# Side-chain recognition on a clostridial acetyltransferase

The target was the [ribosomal protein bS18]-alanine N-acetyltransferase from Clostridia. Its binding site spanned part of a helix, several strands and the adjoining loops, and its partner was a helical minibinder of 63 residues.

Target sequence: MNVQIRIMNENDAVEVAKISILSFSSPWSTESYIQEIKNPVALYLVAVINNNIVGFIGTWNVLDESHITNVAVHPDFRKQKIGSLLLENLINTCEKQHNTSSFDLEVRANNIPAQKLYSKFGFKNNGIRKGYYTDNKEDAILMCR

Starting binder sequence: SKQEALIELFKAILKEITENVSKLDESYFKEARRQMLEVAEPEEAELIFSLAKQYYEHRKSRQ

Binder helix 1 lay against the target's P40, V41, V62 and L63. Helix 3 ran from the target's Q35 and N39, across W60 and H67, to a charged region containing E65, D104, E106 and R129.

All structures and binding outcomes here were computed, and none was checked by experiment. Each candidate was made from, and compared with, the best design up to that point, called the parent sequence.

## Around the target's W60 and L63

The first candidate carried L51K, replacing a helix 3 leucine that rested against the target's N39 and W60. The predicted outcome for binding was a decline, and the edit was dropped. No reliable bound arrangement emerged, so the lysine's contacts were unknown. A charge was plausibly costly where a nonpolar side chain had covered the target's tryptophan.

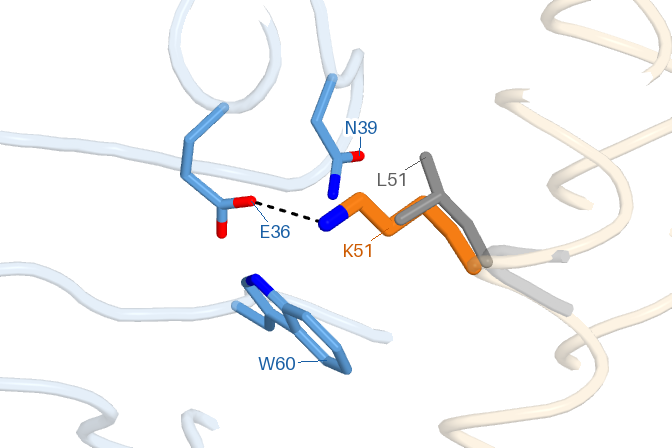
L51K beside target E36, N39 and W60, with the old side chain gray, the new one orange and target residues blue. In every panel, a dashed line is a polar contact in that particular model; a bond that most other predictions lack is treated as absent in the text.

T18S altered a helix 1 threonine that touched the target's L63. The prediction was reduced binding, so threonine stayed. This candidate could not be placed with confidence either. Serine kept the hydroxyl but lacked the methyl group, which may have supplied the useful contact with leucine.

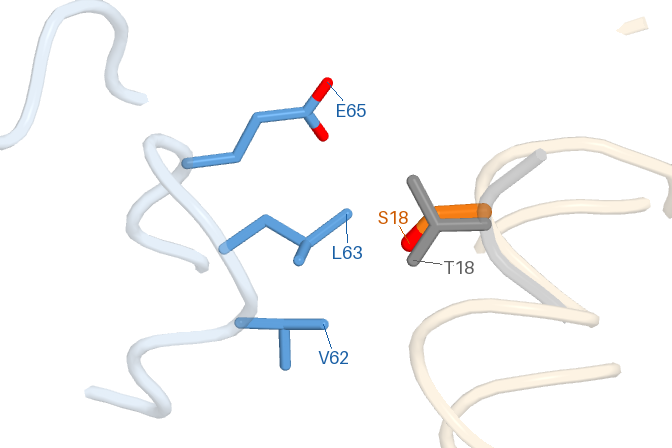
T18S beside target V62, L63 and E65.

E19T and Y55L came together. The binder's E19 had no stable partner, whereas its Y55 lay against the target's W60, V62 and H67. Modelled binding deteriorated, and neither edit was kept. The complex was too uncertain to inspect. Loss of the aromatic ring was the likelier cause, although the two effects could not be separated.

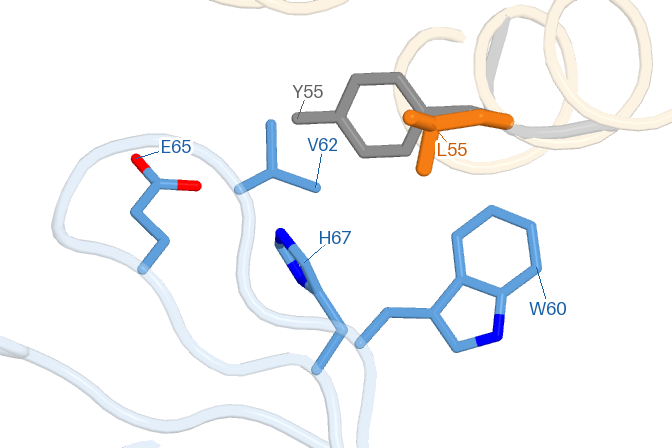
Y55L, overlaid on the parent's pose, beside target W60, V62, E65 and H67.

## Helix 3 along the strands

S61L changed a serine near the end of helix 3 that made a backbone hydrogen bond to the target's R129. The binder was expected to bind as before, and the parent sequence stood. Leucine preserved that bond and reached the target's Y132, but the added contact apparently counted for little in this setting.

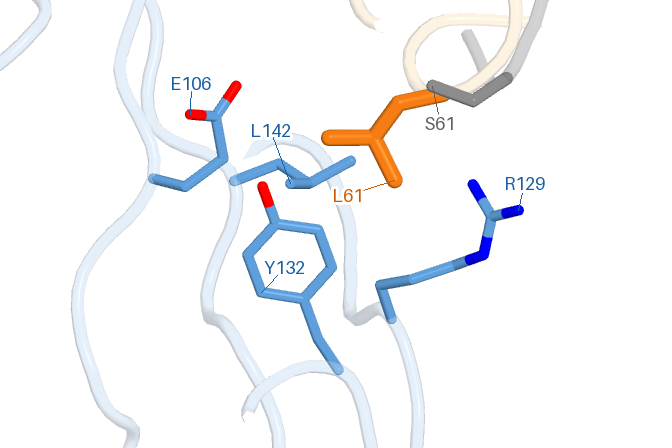
S61L beside target E106, R129, Y132 and L142.

Y55W enlarged the ring that sat on the target's W60, V62 and H67. The computed outcome was an improvement, and this candidate became the parent sequence. Tryptophan touched the same residues, while the binder's Q54 lost contact with target W60. The broader indole probably covered this largely nonpolar patch more fully.

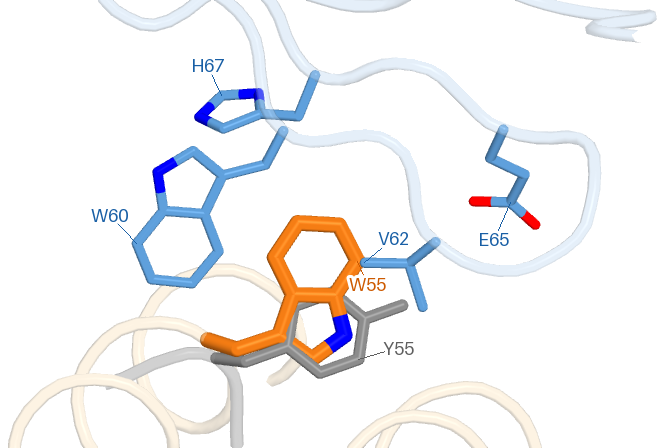
Y55W beside target W60, V62, E65 and H67.

One helical turn along, H58W replaced a histidine that touched the target's H67 and hydrogen-bonded to its D104. The prediction was enhanced binding, and the edit was carried forward. Tryptophan gave up that bond but lay across the target's W60, H67 and T69. Meanwhile, the binder's R62 lost a salt bridge to target E106 and gained a hydrogen bond to target H67. Wider packing seemed to outweigh the polar losses.

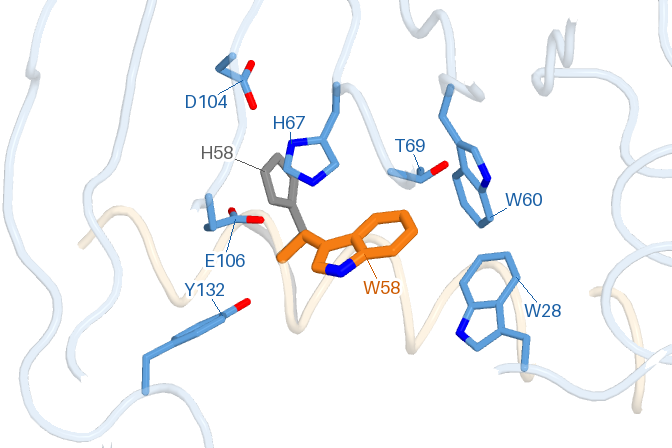
H58W beside target W60, H67, T69, D104 and E106.

## The P40 loop and the neighbouring strand surface

F10L removed a helix 1 ring that rested on the target's P40 and V41. Predicted binding deteriorated, so phenylalanine was retained. Leucine reached only P40. The binder's I48 and L51 also settled against that proline, but its L47 left target Q35. Binder W58 lost the target's W60 and T69 while gaining a hydrogen bond to E106. The smaller residue may therefore have shifted the seating of both helices.

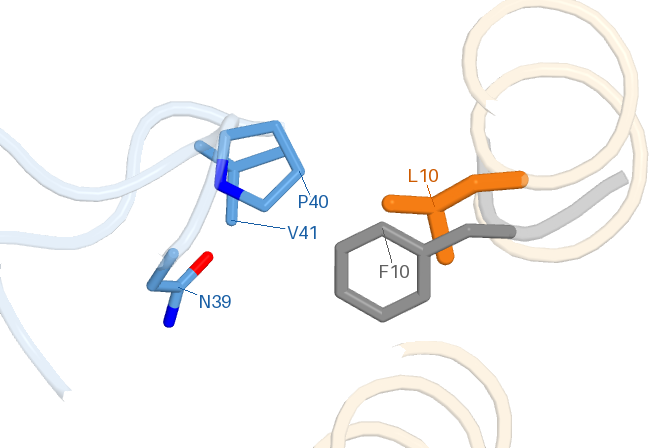
F10L beside target N39, P40 and V41.

W58M put a flexible chain in place of the indole that spanned the target's W60, H67 and T69. The candidate was expected to bind less readily and was set aside. Methionine held the first two partners but missed T69, while the binder's I48 gained contact with target P40. A broad, rigid ring appeared to suit this surface better.

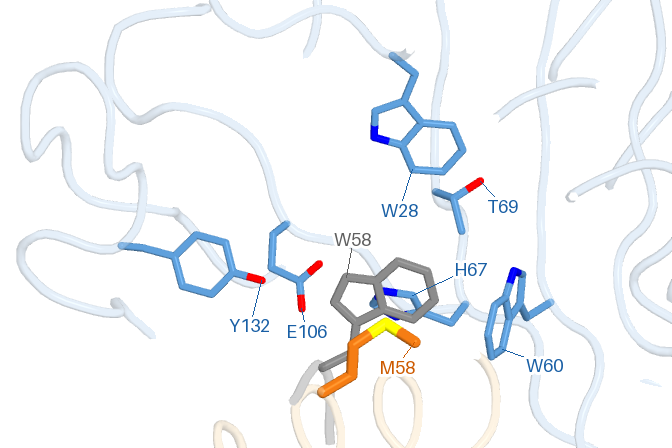
W58M beside target W60, H67, T69 and E106.

K11M replaced a helix 1 lysine that only grazed the target's V41. The result was a decline in computed binding, and lysine stayed. Methionine made fuller contact with the valine, and the binder's R62 lost its hydrogen bond to target H67. These small changes offered no clear explanation.

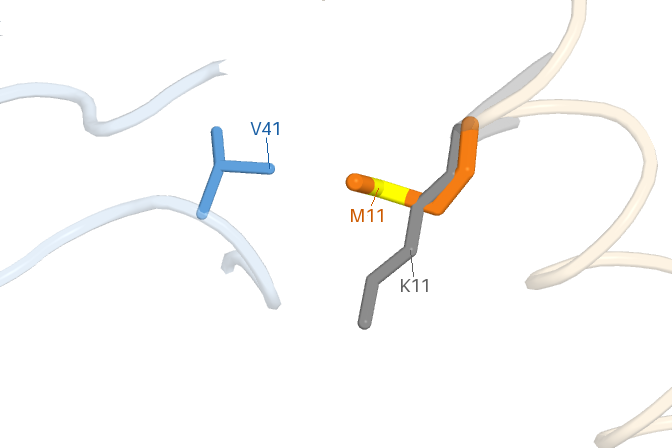
K11M beside target V41.

L51W placed a large ring where leucine had met the target's N39 and W60. The prediction was greatly enhanced binding, and the edit entered the parent sequence. Tryptophan kept both partners and the binder's F10 gained contact with target N39, although binder R62 again lost its bond to target H67. The indole probably filled space that leucine had left open, without the charge that lysine had brought.

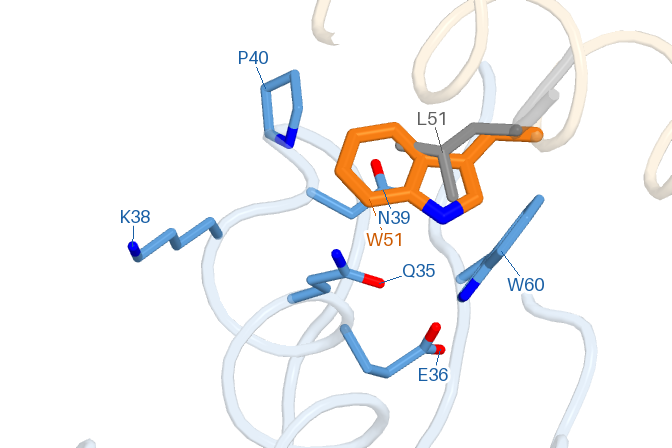
L51W beside target Q35, N39, P40 and W60.

## Nonpolar loops and the charged edge

K15L changed a helix 1 lysine that leaned on the target's L63. Modelled binding deteriorated, and the edit was discarded. Leucine touched the same residue, so the contacts did not account for the decline. As at binder position 11, lysine may have suited a partly exposed site by offering a hydrocarbon stem with a water-friendly tip.

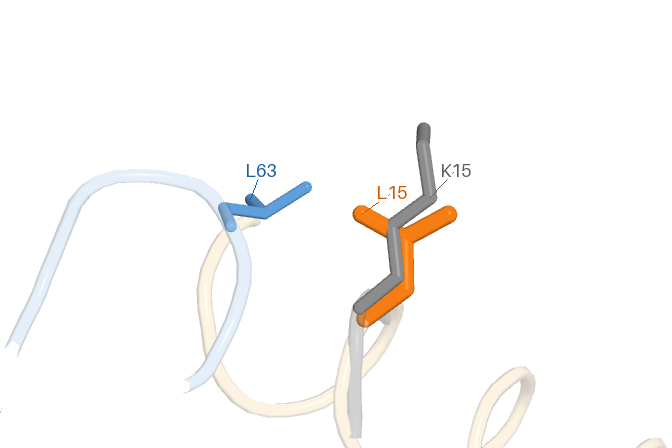
K15L beside target L63.

L14D and R62Y were combined. The binder's L14 had nestled against the target's V41 and V62, and in this parent its R62 formed salt bridges with target E65 and D104. The candidate was predicted to bind far less readily and was rejected. It yielded no dependable model of the complex. A carboxylate facing two valines was a likely liability, but removing the arginine's charge or adding a bulky ring could also have contributed.

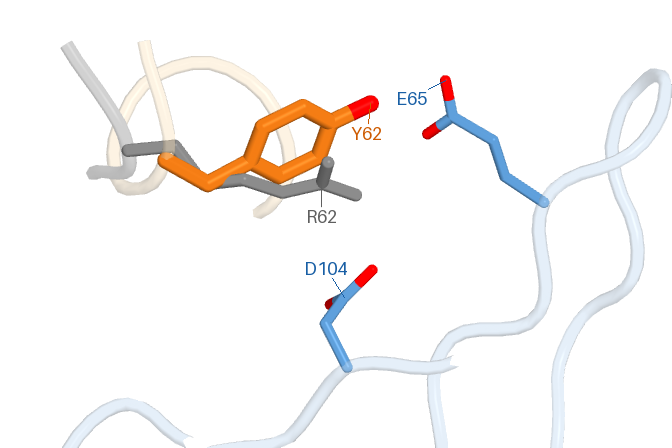
R62Y, overlaid on the parent's pose, beside target E65 and D104.

Another pair joined I48Y with S61L, both on helix 3. In this parent, I48 had no persistent target contact, and S61 made its backbone hydrogen bond to target R129. The predicted outcome was an improvement, and both edits were carried forward. Tyrosine lay against the target's P40, while leucine kept the backbone bond and fitted among the target's E106, R129, Y132 and L142. The earlier neutral result for S61L pointed toward the tyrosine, but it came from a different parent, so neither edit could take sole credit.

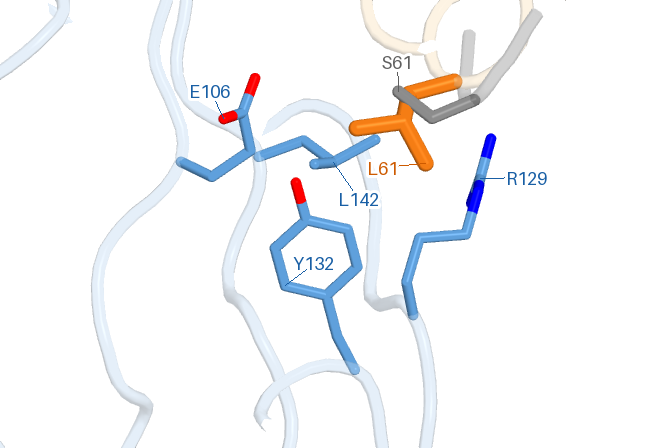
S61L beside target E106, R129, Y132 and L142.

## The binder's C-terminal end

R62A shortened an arginine that now lay against the target's D104 and formed a salt bridge with it. No appreciable effect on binding was predicted, and arginine remained. Alanine still touched the aspartate. The binder's T18 and W55 gained contact with target E65, its W58 hydrogen-bonded to target H67, and its L61 lost target E106. The salt bridge seemed dispensable, or else these adjustments offset its loss.

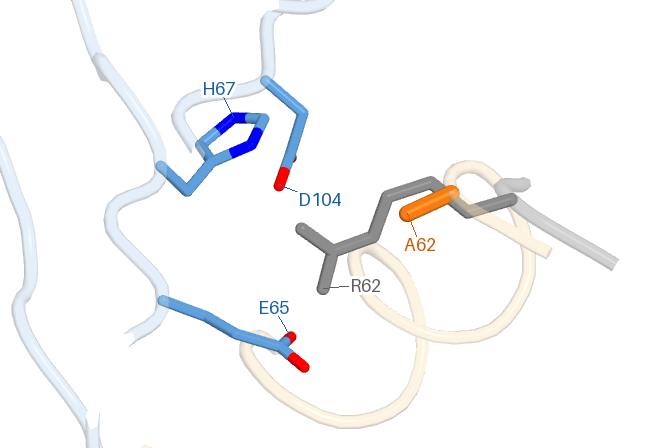
R62A beside target E65, H67 and D104.

Q63S altered the binder's terminal residue, which merely brushed the target's R129. Computed binding remained comparable, and the edit was not adopted. Serine made equally slight contact, suggesting that this position lay outside the working interface.

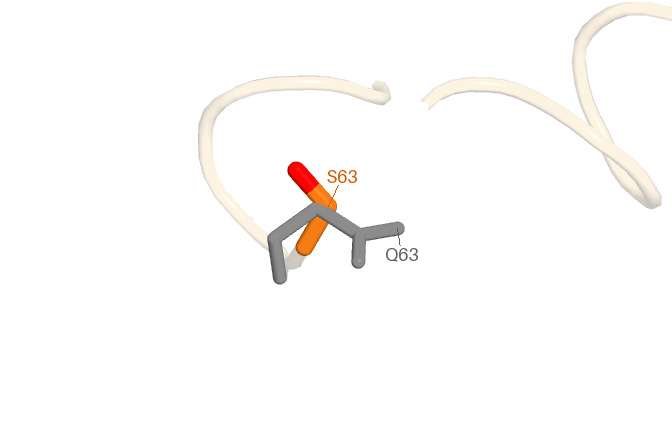
Q63S, with no target residue near enough to be drawn.

R59H replaced a helix 3 arginine that formed a salt bridge with the target's E65. The binder was expected to bind about as readily as before, so the parent sequence stood. Histidine hydrogen-bonded to the same glutamate, and the binder's T18, W55 and W58 gained the contacts seen with R62A. A polar partner was apparently sufficient here.

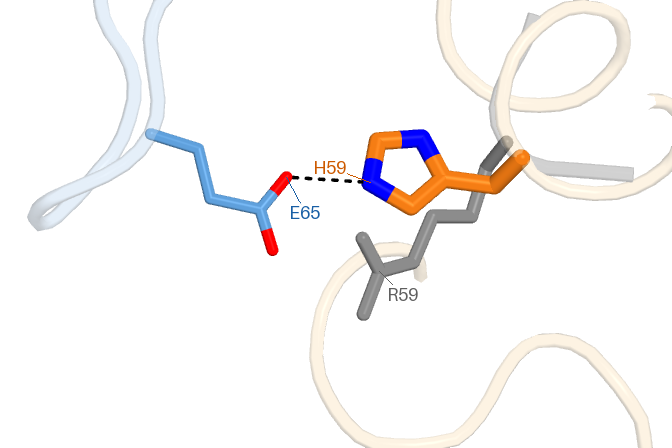
R59H beside target E65.

## Beside the target's N39 and V41

W51Y exchanged the indole against the target's N39 and W60 for a phenol. The modelled outcome was essentially no change, and tryptophan was kept. Tyrosine held both partners and hydrogen-bonded to the backbone of target Q35. The binder's F10 lost target N39, while its T18, W55 and W58 again made their extra contacts. An aromatic ring seemed to be the shared advantage, with the new bond perhaps compensating for smaller size.

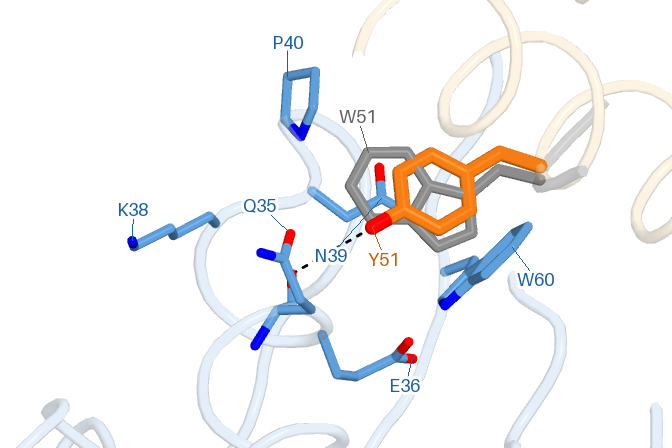
W51Y beside target Q35, N39, P40 and W60.

K11R changed the lysine at the fringe of the target's V41. The prediction showed little effect on binding, and lysine was retained. Arginine only skimmed the target's P40 and V41. Set beside the decline with methionine, this suggested that a charged residue suited the position better than a closer nonpolar contact.

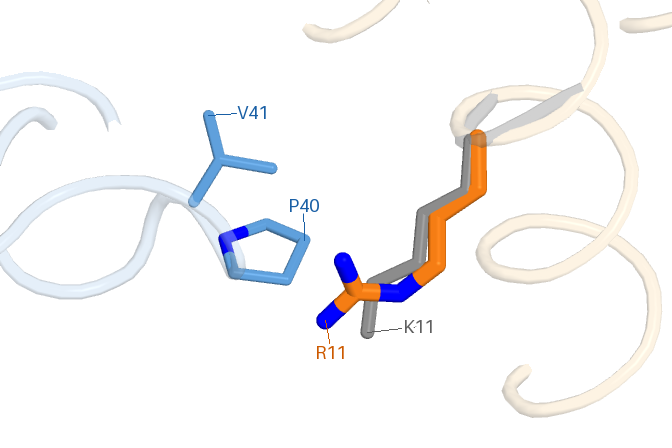
K11R beside target P40 and V41.

## The interface as a whole

The best design in the series carried I48Y, L51W, Y55W, H58W and S61L. It had a confidently modelled interface and was predicted to bind far better than the starting binder.

Final binder sequence: SKQEALIELFKAILKEITENVSKLDESYFKEARRQMLEVAEPEEAELYFSWAKQWYEWRKLRQ

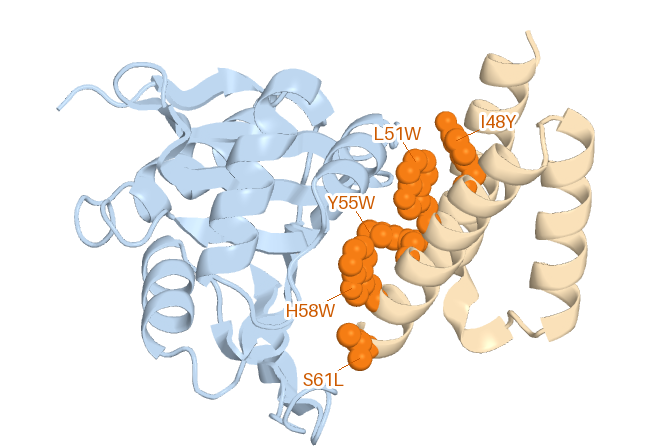
The final complex, with the target pale blue, the binder pale orange and side chains that differed from the start as orange spheres.

Above all, the predictions favored a row of large aromatic side chains on binder helix 3 around the target's W60: tryptophan or tyrosine at 51, and tryptophan at 55 and 58. Tyrosine at 48 and leucine at 61, favored as a pair, extended that row toward the target's P40 and Y132. On helix 1, the preferred design kept F10 and T18 against the target's loops, along with a nonpolar L14, although that residue was changed only in a double edit.

The binder's periphery allowed more latitude, accepting lysine or arginine at 11, arginine or histidine at 59, and smaller residues at 62 and 63. The predictions argued against lysine at 51 and probably aspartate at 14, against smaller side chains at 10, 18 and 58, and against making the lysines at 11 and 15 nonpolar.